# Nanobody mutations against a RovC-like DNA binding domain

The target was the T6SS transcription factor RovC-like DNA binding domain-containing protein from Hyphomicrobiales.

Target sequence: MNGSTGTDGTQSSTLRDEVPWSESLTSYDRQHFKIYLRILDACADNASEEEMAHRILGIDPSIEPVRAKKALRSHIDRANWMVTTGYKELFAG

Starting nanobody, numbered sequentially along the chain: QLQLVESGGGLVQAGGSLRLSCTASGSSALMGWFRQGPGKEREFVAVIFILLGRTYYVDSVKGRFTISRDNAKNTLYLQMNSLKSEDTAVYYCAAISGDGVFVLYWGKGTRVTVSS

The predicted pose of the binder on its target:
């Protein structure tokens, strides 16, 4: 539900279900850098996706299982991009 | 505020080895090495993601350079083997905080000169 146009850019909660994707770092990436680091750490510890969605994204998979899975996959994909490709952008300053 | 102090630069013969060190005054999420050769732009050399231990290198140094970290000493290393004249550069330590605020810190650099 996060792709709607119009008035969807201004709210106090900044965590999104679908990570904005770009070939460079986005403002979302910079604001949520800690989320990506926690995801990478949890993946290295073989945490389950349900545990990660709940613990890291704050989405309870017993209540919102589809949203939890979608949001987590989106953030995992972005975190993996950062460690394979985008890390050079972290130091472009 | 994170402070980075590099050491270990110097003059070395081609084919030789050198180990650079960078001691950080605090914790970080990522640390890396960059270098700037004479008349060139600063280029990425290697990075380590601190919690994961994952490392990445520019292709030109793969198999010759190894980035590592001693967590107890808060110190980043770059082991440089099989050095070539094109490795001559000022080597900079860089770090990014891991506290959810994206702040990039740079050291002052250490000079490496590879002679033939």
């Amino acid at each position: 539900m996060n792709g709607s146009t119009g008035t969807d850019g201004t709210q106090s909660s900044t965590l999104r279900d679908e990570v904005p994707w770009s070939e460079s770092l986005t403002s979302y990436d910079r604001q949520h850098f800690k989320i990506y680091l926690r995801i990478l750490d949890a993946c290295a510890d073989n945490a389950s996706e349900e545990e990660m969605a709940h613990r890291i994204l704050g989405i309870d998979p017993s209540i919102e299982p589809v949203r939890a899975k979608k949001a987590l996959r989106s953030h995992i994909d972005r975190a993996n991009w950062m460690v394979t490709t985008g890390y050079k952008e972290l130091f472009a300053g | 505020q994170l402070q980075l102090v590099e050491s270990g630069g110097g003059l070395v013969q081609a084919g030789g080895s050198l180990r650079l060190s960078c001691t950080a005054s605090g914790s970080s999420a990522l640390m890396g090495w960059f270098r700037q050769g004479p008349g060139k732009e600063r280029e990425f050399v290697a990075v380590i993601f601190i919690l994961l231990g994952r490392t990445y290198y520019v292709d030109s140094v793969k198999g010759r350079f190894t980035i590592s970290r001693d967590n107890a000493k808060n110190t980043l290393y770059l082991q440089m083997n099989s050095l070539k004249s094109e490795d001559t550069a000022v080597y900079y330590c860089a770090a990014i905080s891991g506290d959810g605020v994206f702040v990039l810190y740079w050291g002052k650099g250490t000079r490496v000169t590879v002679s033939s």

Every structure and binding outcome here came from prediction, and none was measured.

## The three binder loops

In simulations of the complex, the A95Y+G98S+F102Q candidate was predicted to bind less favorably than the starting nanobody, which remained the parent sequence. The mutations added bulk at the base of CDR3, replaced a flexible glycine and traded an aromatic ring for an amide. Neither binder could be placed reliably on the target, so no contact explained the loss.

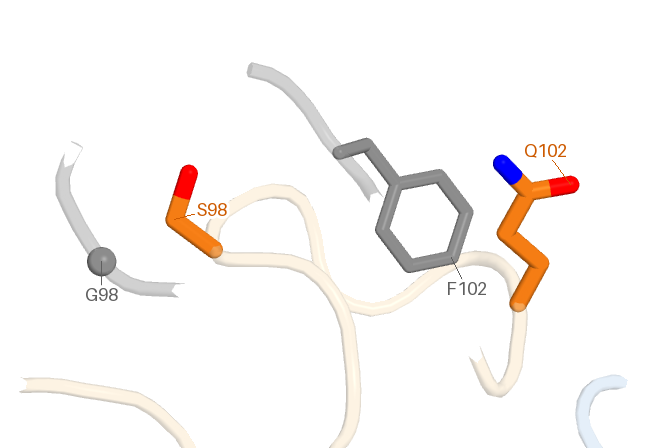
F102Q and G98S, with the old binder laid onto the new pose; old side chains are gray, new ones orange and target residues blue, though none is near enough to appear here. The close-ups each come from a single predicted structure, whose polar contacts are dashed; a bond that most other predictions lack is treated as absent in the text.

With L30Y in place, the binder was predicted to underperform the parent sequence. This CDR1 position may have had trouble accommodating a larger, more polar side chain, but the binding mode was uncertain both before and after.

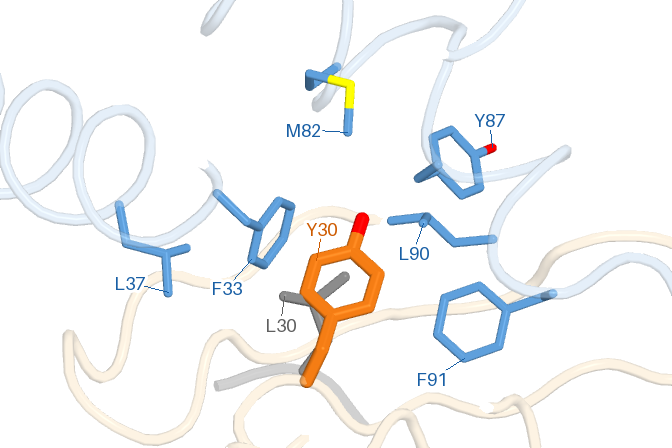
L30Y with target F33, L37, M82, Y87, L90 and F91.

For S97I, predicted binding stayed about level with the parent sequence. Exchanging a small hydroxyl side chain in CDR3 for a branched hydrocarbon left the docking unresolved, and the mutation was not kept.

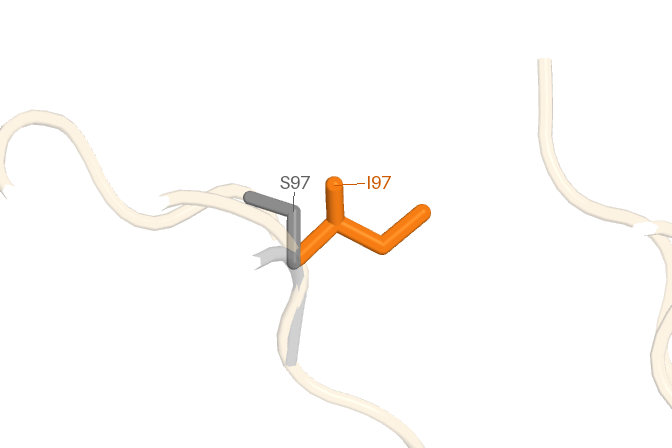
S97I, with the old binder laid onto the new pose and no target residue in range.

Introduced into CDR2, L51Y was a roughly neutral change for computed binding. The aromatic ring defined the complex no better than leucine had, and leucine stayed.

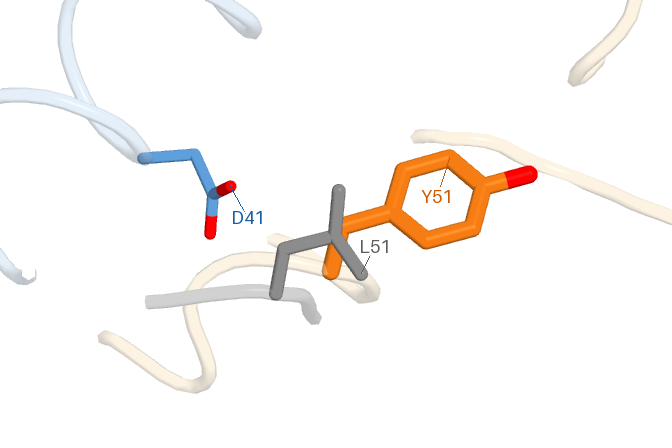
L51Y with target D41.

When modelled with the target, the A29S candidate was expected to bind about as favorably as the parent sequence. The extra hydroxyl in CDR1 produced no dependable binding mode and was not carried forward.

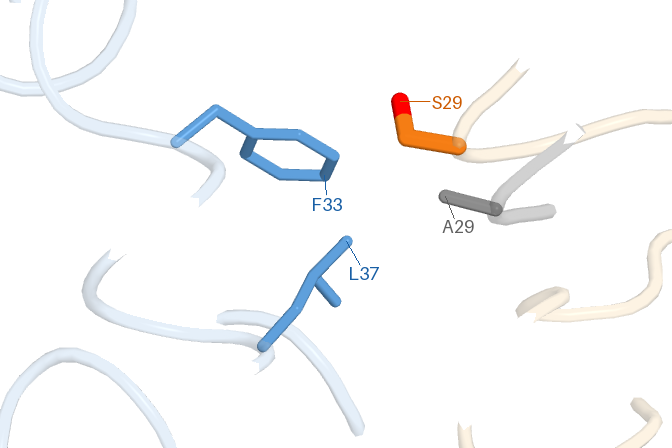
A29S with target F33 and L37.

## CDR3 and the surface around target R30 and F91

With G100S+F102E+L104A in CDR3, the binder was predicted to outbind the parent sequence, and this candidate became the new parent. The complex now had a well-defined arrangement. Binder E102 lay against target R30, and binder A104 against target F91, while S100 made no consistent contact.

An acidic side chain plausibly suited the neighborhood of an arginine, and the smaller alanine may have let the target's ring approach more closely. Because the three mutations came together, none could be credited alone.

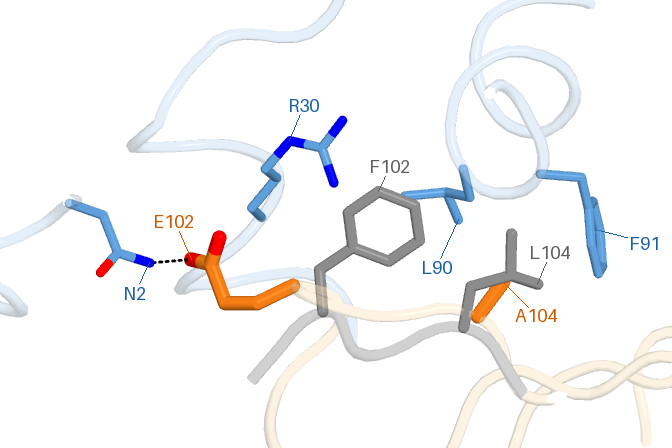
F102E and L104A with target N2, R30, L90 and F91, the old binder laid onto the new pose.

For F49M+A94V+V101E, predicted binding deteriorated relative to the parent sequence. In the parent, binder F49 rested on target V83 and Y87, and binder A94 on target F91. Binder V101 touched target R30, F33 and L90 and hydrogen-bonded to R30 through its backbone. The candidate no longer docked reliably. Losing a ring, crowding F91 or bringing a charge to a hydrophobic patch could each have been responsible.

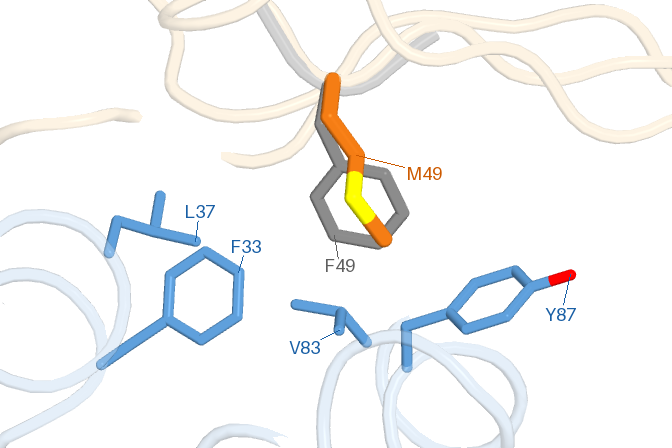
F49M with target F33, L37, V83 and Y87, the variant laid onto the earlier design's pose.

## The surface around target F33 and Y87

Introduced together, L30I+Y56W+E102R were a setback for predicted binding. Binder L30 had contacted target Y87 and F91, whereas isoleucine met target F33 instead. Binder Y56 had touched target V83 and hydrogen-bonded to its backbone, but tryptophan, lacking that hydroxyl, found no steady partner. Binder R102 made a backbone hydrogen bond to target R30, though it also brought like charges near each other.

Elsewhere, binder F44 reached target Y87, but binder A29 left target F33 and binder D99 lost its salt bridge with target K34. The changes were too widespread to blame on one mutation.

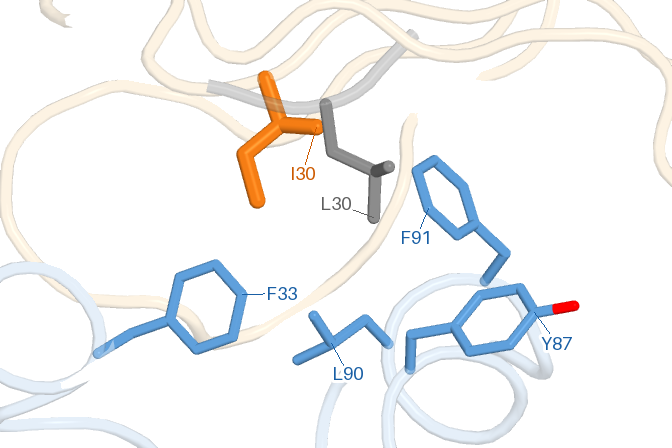
L30I with target F33, Y87, L90 and F91.

In simulations, the V47L+L52M+V101Y candidate was predicted to bind less favorably than the parent sequence. Binder V47 had sat against target Y87, binder L52 against target L40 and D41, and binder V101 among target R30, F33 and L90. Afterward, the binder's placement was uncertain. Both valines had become larger residues, so crowding was a possible cause, though no mutation was tested separately.

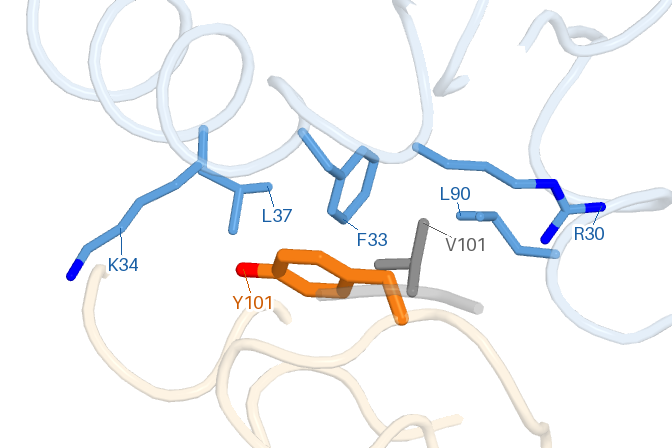
V101Y with target R30, F33, K34, L37 and L90.

With L30G alone, the binder was predicted to fall far behind the parent sequence. Glycine removed the side chain that had lain against target Y87 and F91, and the defined binding mode disappeared. Lost hydrophobic packing was the likely reason, perhaps compounded by a looser CDR1. Together with the tyrosine and isoleucine candidates, this suggested that the site preferred leucine's particular size and shape.

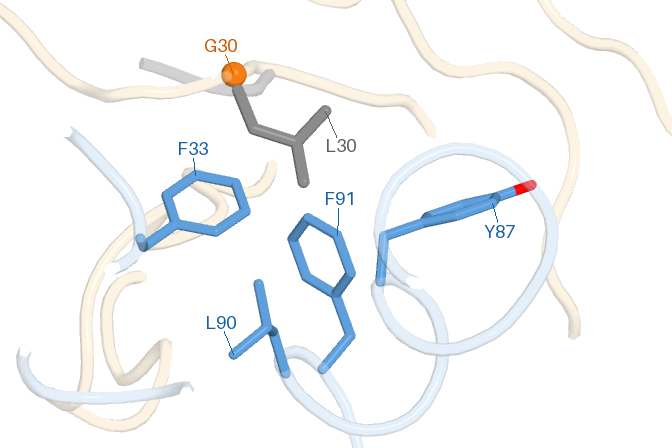
L30G with target F33, Y87, L90 and F91, the variant laid onto the earlier design's pose.

For A29S+L51K, computed binding was essentially unchanged, and the parent sequence was retained. Binder A29 had packed against target F33, while serine only grazed F33 and L37. At binder position 51, leucine had touched target L37 and D41, whereas lysine gave up L37 and added a salt bridge with D41. The charge pair may have merely offset the lost nonpolar contact.

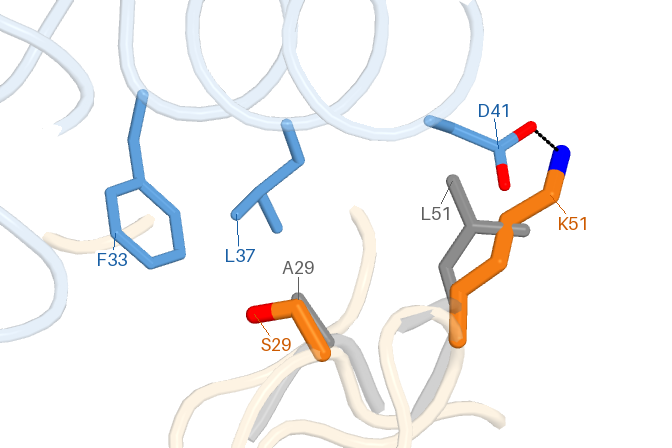
A29S and L51K with target F33, L37 and D41.

Introduced by itself, F49V was a setback for modelled binding. The binder's phenylalanine had spanned target V83 and Y87, and with valine the complex could not be positioned with confidence. Valine was hydrophobic too, so the site probably needed the ring's reach or flat face, in keeping with the earlier candidate containing F49M.

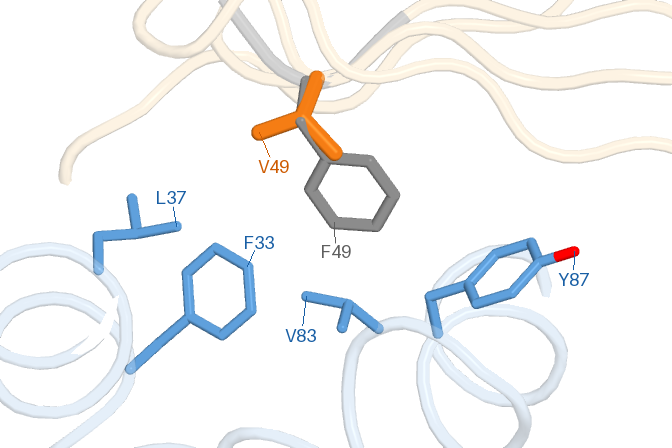
F49V with target F33, L37, V83 and Y87.

## CDR1 and CDR2 along the target helix bearing L37

In simulations of the complex, the A29L candidate was predicted to bind far more favorably than the parent sequence and replaced it. Alanine had reached only target F33, but leucine extended across F33, K34 and L37, about one turn of the helix. Binder F49 and I96 also gained contact with target F33, and binder V101 exchanged its packing against target R30 for a hydrogen bond between their backbones.

The longer nonpolar side chain probably filled space that alanine and serine had left open, seating the neighboring loops more snugly.

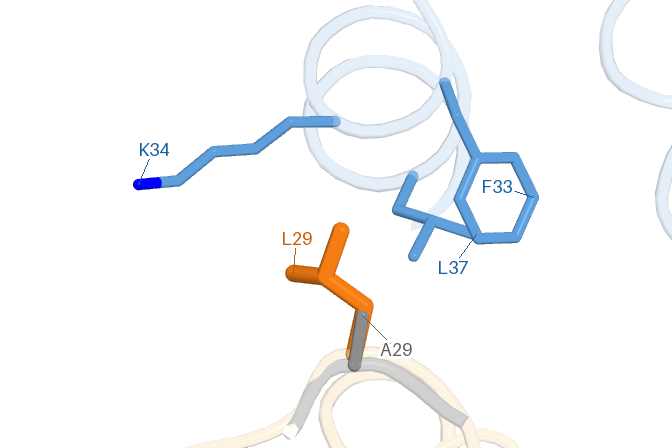
A29L with target F33, K34 and L37.

With L51P in place, the binder was predicted to underperform the new parent sequence. Proline kept the contact with target L37 but lost D41, and its ring may have constrained the CDR2 backbone. Binder F49 also left target L37, binder I96 left target F33, and the backbone-to-backbone bond between binder V101 and target R30 disappeared.

New contacts did not make up the difference: binder R54 touched target V83, binder G98 made a backbone hydrogen bond to target K34, and binder E102 formed a salt bridge with target R30.

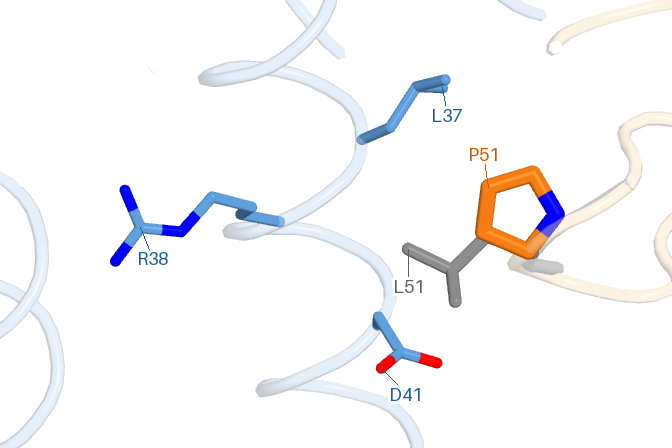
L51P with target L37, R38 and D41.

For L29I+L51V, predicted binding deteriorated sharply relative to the parent sequence. Binder I29 held target F33 and L37 but missed K34, while binder V51 lost target L37 and only brushed D41. Binder I96 again left target F33. Binder V101 and E102 lost backbone hydrogen bonds to target R30, although E102 gained packing and a salt bridge there.

Both new side chains branched right next to the backbone, which may have limited their reach along the helix. Their separate costs were unknown.

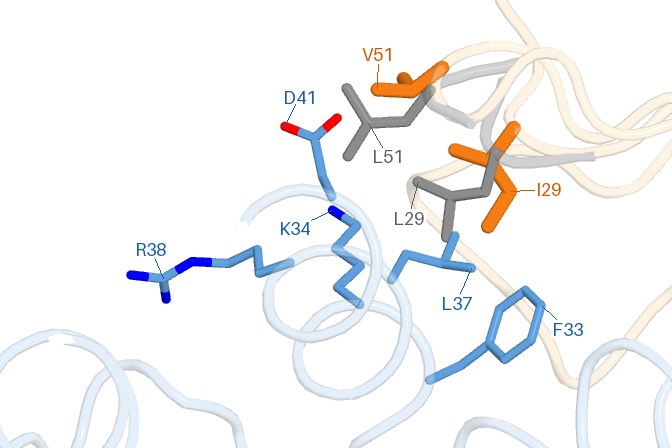
L29I and L51V with target F33, K34, L37, R38 and D41.

Introduced as a pair, L51M+Y56Q were an improvement in predicted binding over the parent sequence and were kept. Binder M51 preserved leucine's contacts with target L37 and D41 and added R38, plausibly because its flexible, unbranched chain reached farther. Binder Y56 had hydrogen-bonded to the backbone of target V83, whereas glutamine lay against target Y87. Binder F44 and R54 gained target Y87 and V83, respectively, and binder F49 lost target L37. Either mutation, or both, could have supplied the gain.

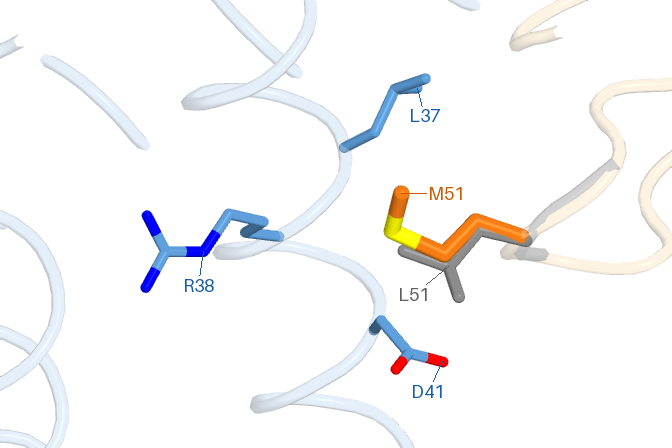
L51M with target L37, R38 and D41.

## The whole interface

The best design overall carried A29L+L51M+Y56Q+G100S+F102E+L104A. Its predicted binding was far better than that of the starting nanobody, and its interface was modelled with confidence.

Final sequence: QLQLVESGGGLVQAGGSLRLSCTASGSSLLMGWFRQGPGKEREFVAVIFIMLGRTQYVDSVKGRFTISRDNAKNTLYLQMNSLKSEDTAVYYCAAISGDSVEVAYWGKGTRVTVSS

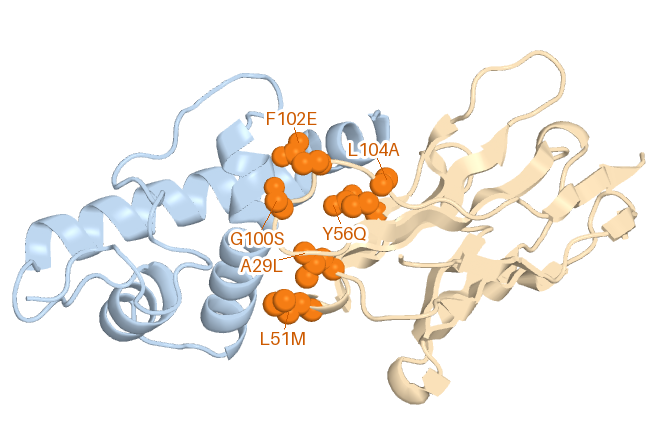
The final complex, with the target pale blue, the binder pale orange and side chains that differ from the start as orange spheres.

The predictions favored a binder that covered the target's hydrophobic helical surface at F33, L37, Y87, L90 and F91. The clearest preferences, each backed by a single mutation, were leucine at binder position 29 across target F33, K34 and L37, leucine at 30 against target F33, Y87 and F91, and phenylalanine at 49 against target F33, V83 and Y87.

Binder F34, V47, A94, I96, A104 and W106 also surrounded target F91, while binder V101 combined nonpolar packing with backbone bonding to target R30. On the weaker evidence of combined mutations, the predictions favored compact side chains at binder positions 47, 94, 101 and 104, glutamate at 102, and methionine at 51 paired with glutamine at 56.

They disfavored glycine or tyrosine at binder position 30, valine at 49 and proline at 51. Combinations that put charge or bulk at 101, or β-branched residues at both 29 and 51, also fared poorly. An added salt bridge brought no predicted gain in the candidates that gave up hydrophobic packing along with it.